User: A phenylalanine sits amid the binding site on my target, the UmuC domain of Staphylococcus haemolyticus DNA polymerase IV. How does my minibinder engage it?

Target: IIHIDMDYFFAQVEMRDNPTLKGKPVIVGGKASTRGVVSTASYEARKYGVHSAMPMSQAHKLCPNGYYVRARFDAYREASAVIMSIFKSYTDIVEPMSLDEAYLDITHLVRPDLSASKIATFIRRDIFEQTGLTSSAGVSYNKFLAKLASGMNKPNGMKVIDYNNVNDILMNLDIGDFPGVG

Starting binder: QDSPEVKRLKREFMRLVRKLMRAIRRYKKTSSKKEKKRARLKIIRYLQQMIAIATKLDKLAPFWHFDPSQ

Co-folded model of the target and the binder:
């Protein structure tokens, strides 16, 4: 199982489409951004304590010089359609979770010279080449572990959890960072 | 529709999630090194059990997934 999760998806699309925003604290609001909550924040904005679901008034307080952008859902759907098309080029067994996240069952593609981690690398490369957007991946033998793995090396990274390393990974977990906190 | 086996596995998984969250809270609250070590061992054992159940659920209910956002 591969879990693919786009990196700060809405904000990354905005930075791709407006290069003057690259490297800046970008905060994307929903349709009612003046009274709503943060949809996505770039990693630069997260350094100020801004996070998704935070009230926009609080985001403005923490990051007054940030770049506040209204969400463009047509652009996000367009990028998502390309990403999902890439997934389907590898496997018919795709479970989309949202616009920017999916589980892929690629078990039938694995061979001695073509590992699941190599397939995940190809998928992430194809996404970047076709969309300009970076993504993170988790590779494991079930969906629960694949999703856990995809968060371990974000952004623009990947992690493999298999039968050989799962216990070592569990024994070395930072409990402060563990589930319930994200 | 879920079979009786899938329903039981889903219930057991959620029971373990609740136990896991309690153990994490104890880990964060206590200052005792001995109690932190005990809580950590419980956390690891609950995760091992959850992984085993998730592996079975992936085979028996291929569209099942755990939503950590609760």
């Amino acid at each position: 199982i591969i879990h693919i999760d786009m990196d700060y998806f809405f904000a990354q699309v905005e930075m791709r489409d407006n290069p003057t925003l690259k490297g800046k604290p970008v905060i994307v609001g929903g349709k009612a951004s003046t009274r709503g909550v943060v949809s996505t924040a770039s990693y630069e904005a997260r350094k100020y304590g801004v996070h998704s679901a935070m009230p926009m008034s609080q985001a403005h307080k923490l990051c007054p010089n940030g770049y506040y952008v209204r969400a463009r859902f047509d652009a996000y759907r367009e990028a998502s359609a390309v990403i999902m098309s890439i997934f389907k080029s590898y496997t018919d067994i795709v479970e989309p979770m949202s616009l920017d996240e999916a589980y892929l069952d690629i078990t039938h593609l694995v061979r001695p010279d073509l590992s699941a981690s190599k397939i995940a690398t190809f998928i992430r490369r194809d996404i970047f080449e076709q969309t300009g957007l970076t993504s993170s991946a988790g590779v494991s033998y079930n969906k629960f572990l694949a999703k856990l793995a995809s968060g371990m090396n974000k952004p623009n990274g990947m992690k493999v959890i298999d039968y050989n390393n799962v216990n070592d990974i569990l024994m070395n977990l930072d409990i402060g960072d563990f589930p319930g906190v994200g | 529709q879920d079979s009786p086996e899938v329903k039981r596995l889903k219930r057991e998984f959620m029971r373990l999630v609740r136990k896991l969250m309690r153990a994490i809270r104890r880990y964060k609250k206590t200052s005792s090194k001995k109690e932190k070590k005990r809580a950590r061992l419980k956390i690891i054992r609950y995760l091992q059990q959850m992984i085993a159940i998730a592996t079975k659920l992936d085979k028996l209910a291929p569209f099942w997934h755990f939503d950590p956002s609760q």

Model: That residue, target Phe144, is surrounded by binder Phe13, Met50, Ile51, Ala54 and Phe66. The binder's two helices also cover a hydrophobic patch around target Leu170, Ile175 and Phe178, while its tail loop runs past target Lys143. All structures and outcomes here are computed, not measured, and real binding may differ.

User: What happens with binder Gln48 to Arg? This second-helix glutamine hydrogen-bonds to target Asn167.

Model: Predicted affinity holds steady, so Gln48 stays. Arginine makes the same hydrogen bond, and its charge apparently adds little.

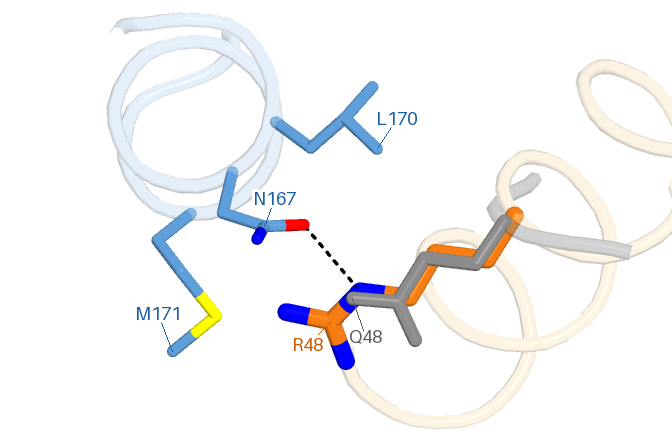
Gln48 to Arg, with the old side chain gray, the new one orange, and target Asn167, Leu170 and Met171 blue. These views use one predicted model apiece and draw its polar contacts as dashes; the text counts only contacts that most of the models share.

User: And Leu20 to Gln, in the first helix? The leucine has no consistent target contact.

Model: Predicted affinity rises, making this candidate the working design. Gln20 only grazes target Pro179, but binder Leu47 now meets that proline and binder Ile43 shifts from target Ile175 to Phe178, so the benefit may be indirect.

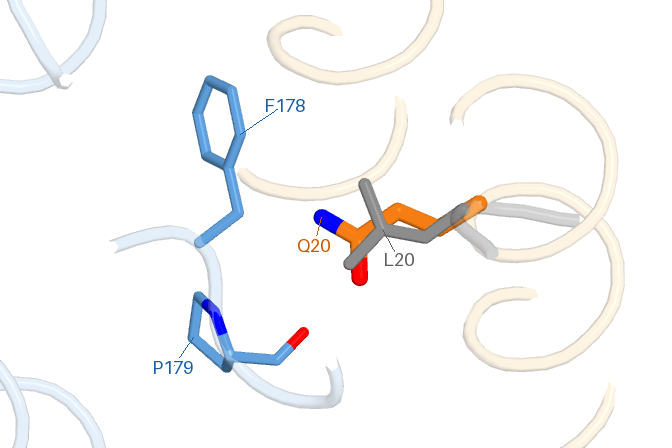
Leu20 to Gln beside target Phe178 and Pro179.

User: In the tail, His65 hydrogen-bonds to target Glu95 and rests against Met97. What about His65 to Ile?

Model: It is predicted to impair binding. Isoleucine touches target Met97, Tyr103 and Lys143, but a purely hydrophobic side chain may suit this partly charged surface less well.

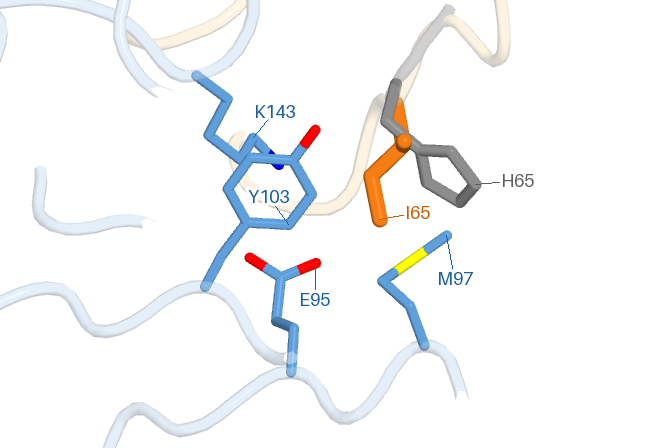
His65 to Ile with target Glu95, Met97, Tyr103 and Lys143.

User: Ile44, in the second helix, lies against target Leu170 and Met171. How does Ile44 to Val fare?

Model: It scores level with the working design, so Ile44 remains. Valine reaches the same residues, suggesting that the extra carbon is dispensable.

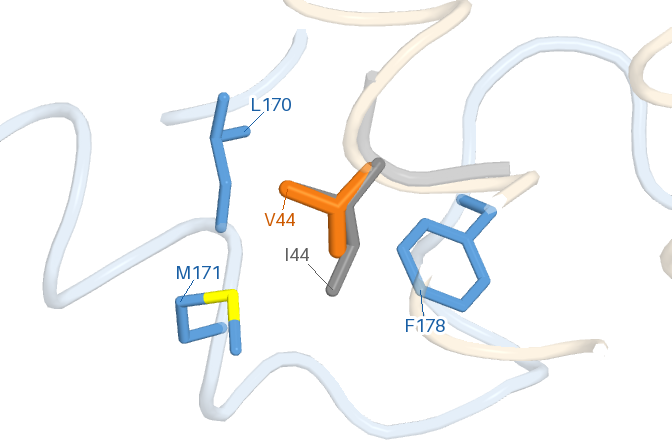
Ile44 to Val near target Leu170, Met171 and Phe178.

User: Further along that helix, Asp58 contacts target Asn142 and Lys143, hydrogen-bonding to the latter's backbone. What does Asp58 to Ser do?

Model: The substitution is predicted to improve binding and is carried forward. Serine merely brushes target Tyr141 and Asn142, and binder His65 loses its bond to target Glu95, so the contacts don't explain the gain.

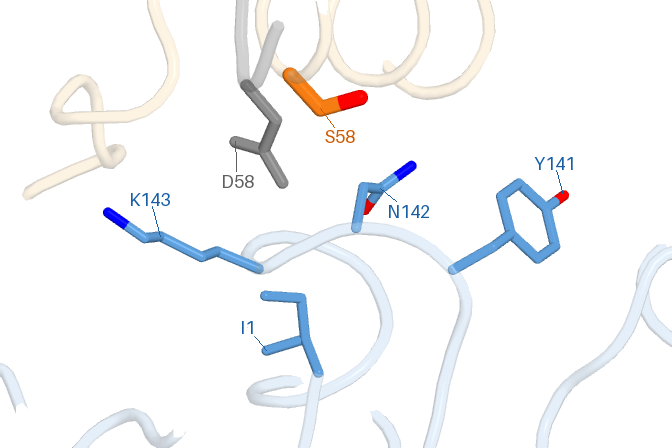
Asp58 to Ser with target Tyr141, Asn142 and Lys143.

User: What about Trp64 to Val? This tail residue's backbone hydrogen-bonds to target Lys143.

Model: Predicted affinity falls sharply. Valine skims target Val94 and Glu95, the backbone bonds from binder positions 62 and 64 to Lys143 vanish, and binder His65 leaves target Met97. Tryptophan probably helps hold the tail in shape.

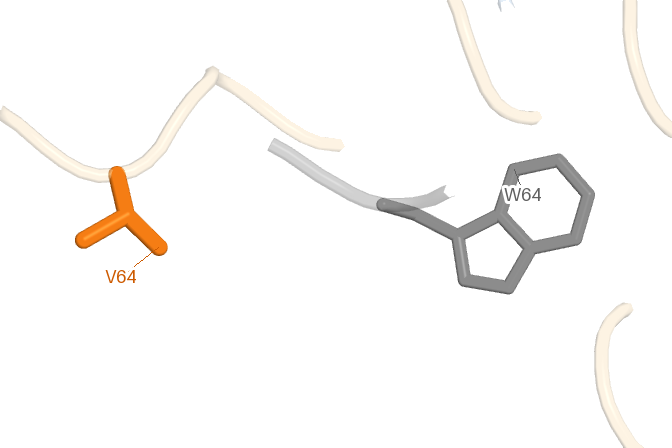
Trp64 to Val, with the old binder laid onto the new pose.

User: Suppose Ile24 to Leu comes with Phe63 to Ser. The first-helix isoleucine touches target Ile175 and Val181, while the tail phenylalanine hardly reaches Glu95 and Lys143.

Model: This candidate outperforms the working design in silico and replaces it. Leu24 keeps the same partners, Ser63's backbone hydrogen-bonds to target Lys143, and binder Gln20 bonds to target Pro179's backbone. Those bonds may help, though neither substitution can be credited alone.

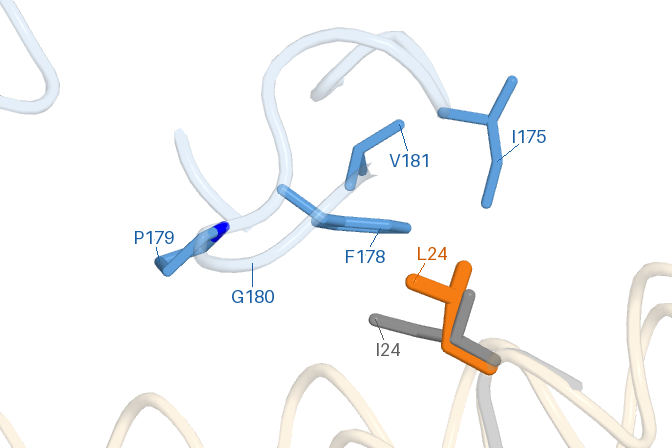
Ile24 to Leu near target Ile175, Phe178 and Val181.

User: And Ile51 to Pro with Phe66 to Leu? Ile51 sits against target Phe144, Leu145 and Leu170, and the tail's Phe66 against Phe144.

Model: The pair scores far below the working design, with no reliable bound arrangement predicted. Proline could disrupt the second helix, and leucine removes an aromatic ring, but their effects can't be separated.

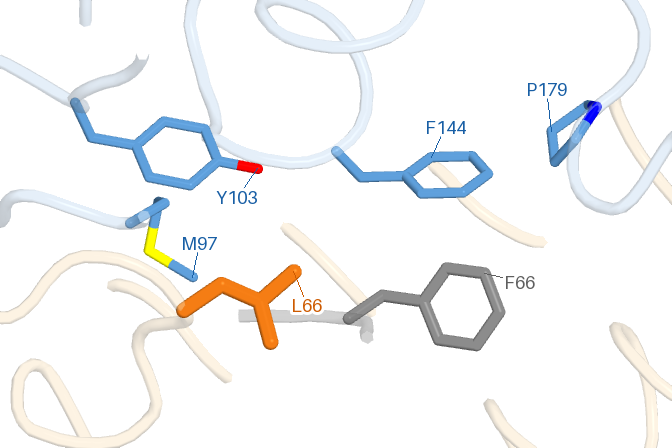
Phe66 to Leu, overlaid on the earlier pose, near target Phe144 and Pro179.

User: What of Arg40 to Trp plus Pro62 to Asn? Second-helix Arg40 hydrogen-bonds to the backbone of target Met171 and Leu173 and touches Phe178. In the tail, Pro62's backbone bonds to target Lys143.

Model: Together they are predicted to diminish binding greatly, and the binder's placement becomes uncertain. Tryptophan probably can't reproduce arginine's hydrogen bonds, and losing proline may loosen the tail. Either could be responsible.

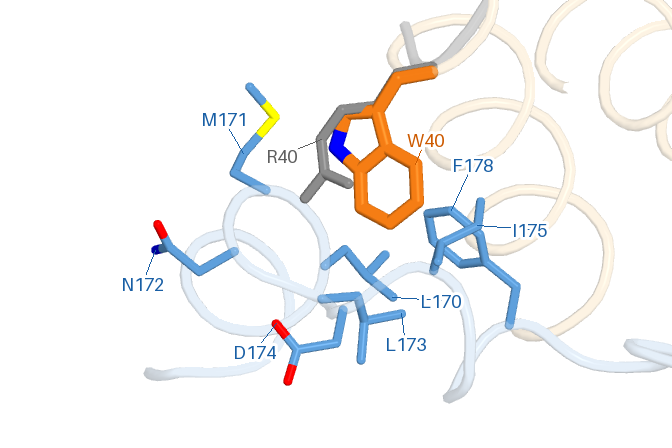
Arg40 to Trp, overlaid on the earlier pose, near target Met171, Leu173 and Phe178.

User: Ile43, in the second helix, leans on target Phe178. How about Ile43 to Ala?

Model: It is predicted to boost binding and joins the working design. Alanine still touches Phe178, which binder Gln20 now reaches too, while binder Met21 gains target Val181. A smaller side chain may let the helices settle closer to the target.

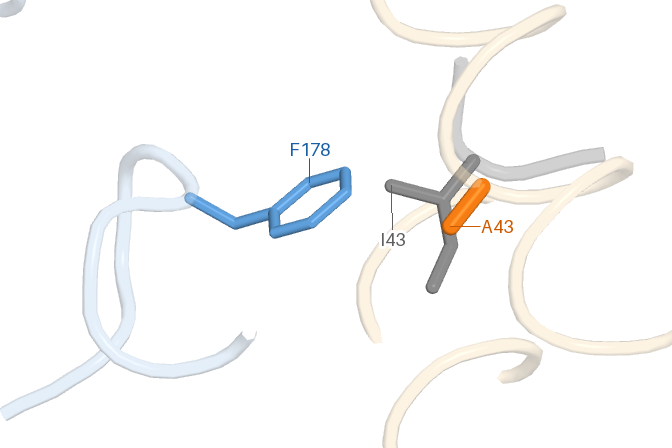
Ile43 to Ala beside target Phe178.

User: Consider Gln20 to Tyr with Ile44 to Val. Gln20 touches target Phe178 and bonds to Pro179's backbone, while Ile44 contacts target Leu170, Met171 and Phe178.

Model: That candidate underperforms in silico. Tyrosine keeps the hydrogen bond, but Val44 loses target Met171 and binder Leu24 loses target Ile175. Since valine was tolerated earlier, tyrosine's bulk is the likelier cause, though the surroundings have since changed.

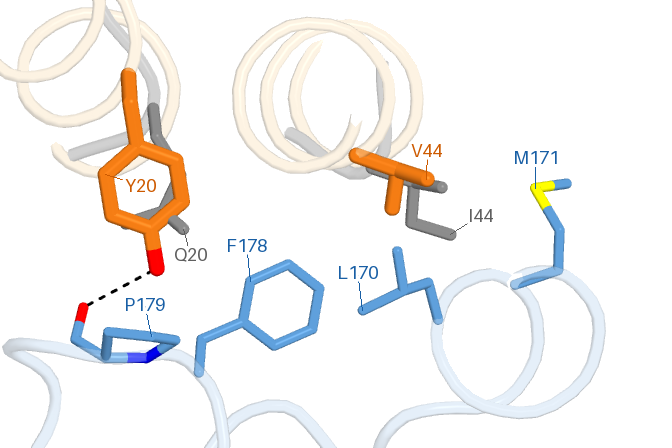
Gln20 to Tyr and Ile44 to Val with target Leu170, Met171, Phe178 and Pro179.

User: What if Ile44 to Leu, on that same patch, accompanies Ala54 to Thr? The second-helix alanine touches target Phe144.

Model: Predicted affinity falls. Leu44 loses target Phe178. Thr54 keeps Phe144 and hydrogen-bonds to target Asn142, while binder Thr55 and Trp64 lose their bonds to the target. Either altered shape at 44 or crowding at 54 might be to blame.

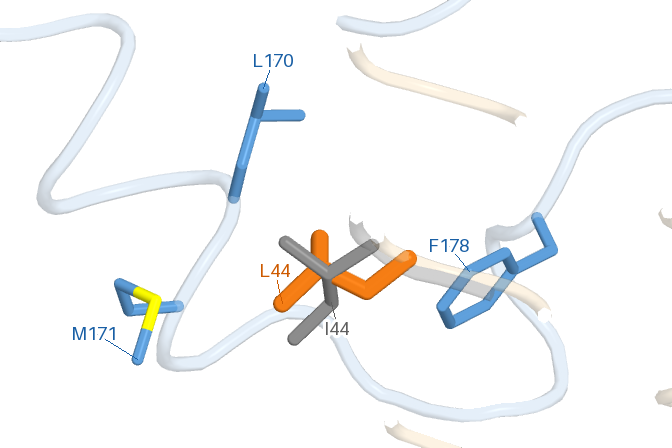
Ile44 to Leu near target Leu170, Met171 and Phe178.

User: Next door, Thr55 hydrogen-bonds to target Asn142. What follows from Thr55 to Asn?

Model: Predicted binding is essentially unchanged, and Thr55 stays. Asparagine preserves the bond and adds contact with target Tyr141, so either small polar residue seems adequate.

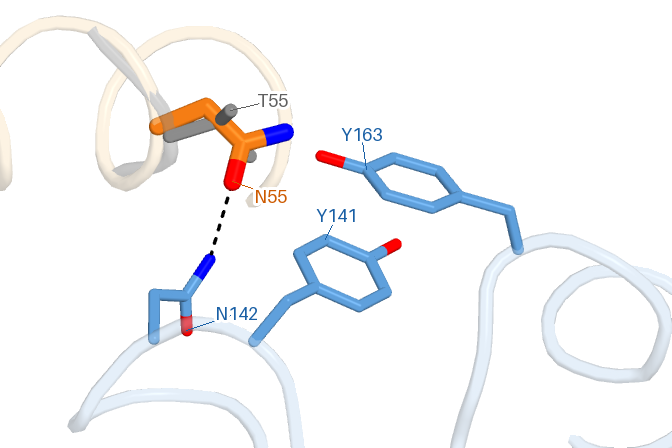
Thr55 to Asn with target Tyr141, Asn142 and Tyr163.

User: Phe66 now rests on target Phe144 and Pro179. What about Phe66 to Arg?

Model: This is predicted to impair binding severely, leaving no trustworthy pose. A flexible, charged side chain is probably a poor replacement for a ring against these nonpolar residues.

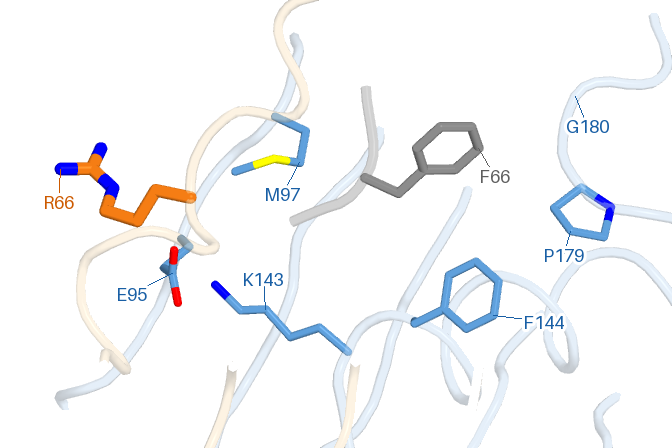
Phe66 to Arg, overlaid on the earlier pose, near target Met97, Phe144 and Pro179.

User: And Leu47 to Val? This second-helix leucine spans target Phe144, Leu170, Phe178 and Pro179.

Model: The candidate scores about the same, so Leu47 is retained. Valine loses Phe144 but keeps the others, which apparently suffices.

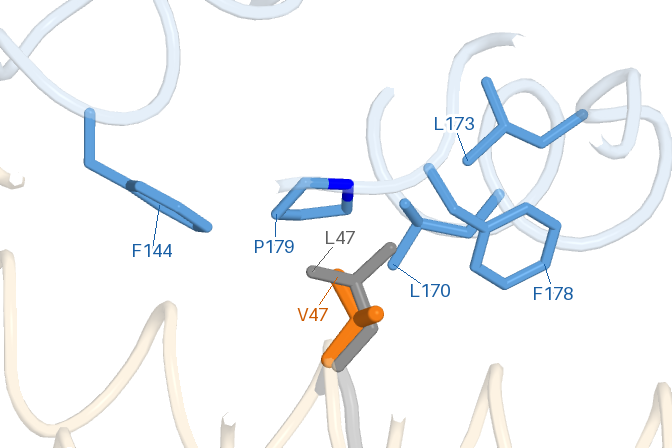
Leu47 to Val among target Phe144, Leu170, Phe178 and Pro179.

User: Returning to Gln20, with its contact to target Phe178 and bond to Pro179, what does Gln20 to Arg do?

Model: Predicted affinity falls steeply. Arginine keeps both interactions, although binder Met21 loses target Gly180 and binder Phe66 loses Pro179. Its length or charge may be unwelcome, but the contacts hardly explain so large a drop.

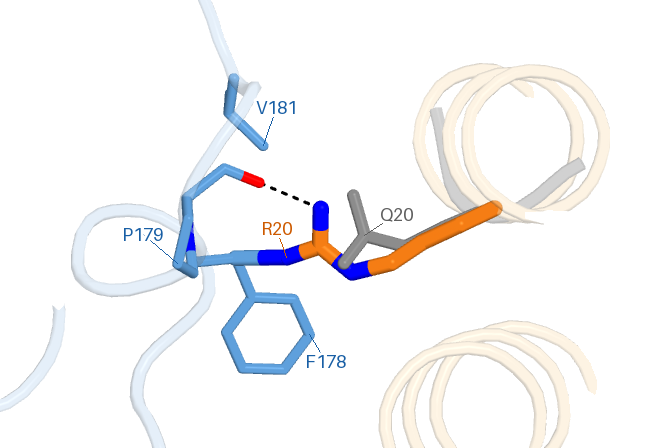
Gln20 to Arg beside target Phe178, Pro179 and Val181.

User: How about Leu24 to Tyr with His65 to Phe? Leu24 currently touches target Ile175 and Phe178, and His65 touches target Met97 and Tyr103.

Model: The combination scores below the working design. Tyr24 adds target Val181, but Phe65 loses Tyr103, and binder Gln20, Met21 and Arg40 each give up some packing. Tyrosine may crowd its neighbours, or histidine's polarity may be missed.

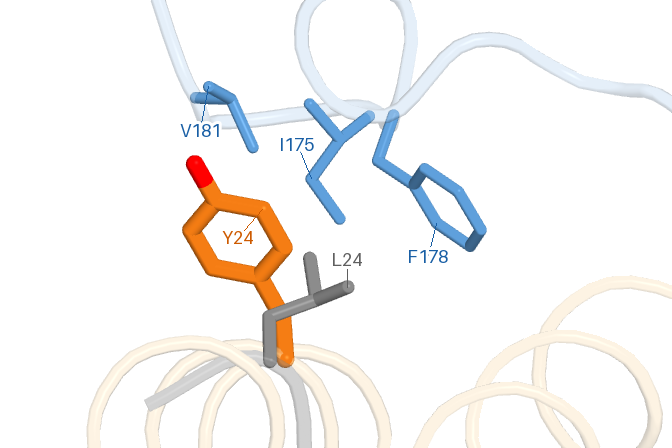
Leu24 to Tyr with target Ile175, Phe178 and Val181.

User: Ala43 sits against target Phe178. What happens with Ala43 to Tyr?

Model: The substitution is predicted to diminish binding. Tyrosine contacts target Ile175 instead, and binder Gln20 loses both Phe178 and its bond to Pro179. This again suggests that position 43 has little room.

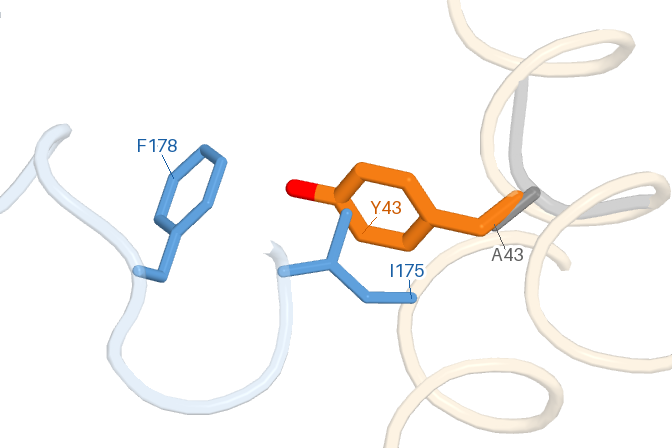
Ala43 to Tyr beside target Ile175 and Phe178.

User: Which candidate comes out best overall?

Model: The one combining Leu20 to Gln, Ile24 to Leu, Ile43 to Ala, Asp58 to Ser and Phe63 to Ser. It scores far above the start, with a confidently predicted interface.

Its sequence: QDSPEVKRLKREFMRLVRKQMRALRRYKKTSSKKEKKRARLKAIRYLQQMIAIATKLSKLAPSWHFDPSQ

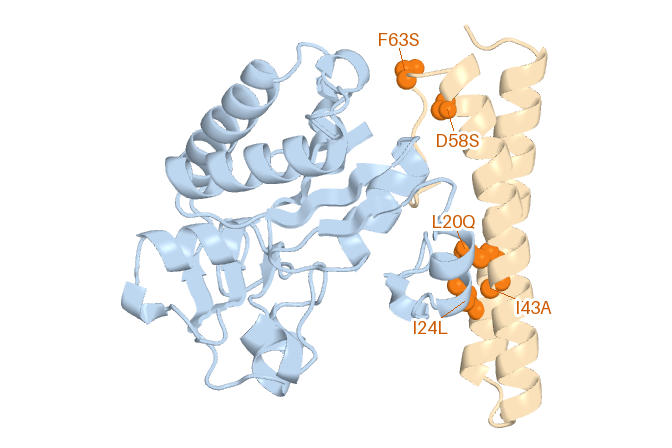
The final complex, with the target pale blue, the binder pale orange, and side chains that differ from the start as orange spheres.

User: So what does this target want from a binder?

Model: The predictions favor hydrophobic cover for target Phe144, supplied by binder Phe13, Leu47, Met50, Ile51, Ala54 and an aromatic Phe66. Over target Leu170, Ile175 and Phe178, they favor medium aliphatic side chains at binder positions 24, 44 and 47, with a small alanine at 43.

Around that core, they favor hydrogen bonds: binder Gln20 and Arg40 to the target's backbone, a small polar residue at 55 to target Asn142, and the tail backbone at 62 to 64 to target Lys143. In the binder, serine is preferred to aspartate at 58, tryptophan to valine at 64, and histidine to isoleucine at 65.

They argue against arginine at binder positions 20 or 66 and against bulk at 43. Proline at 51, tryptophan at 40 and larger residues at 24 or 54 also look risky, though that evidence comes only from paired substitutions.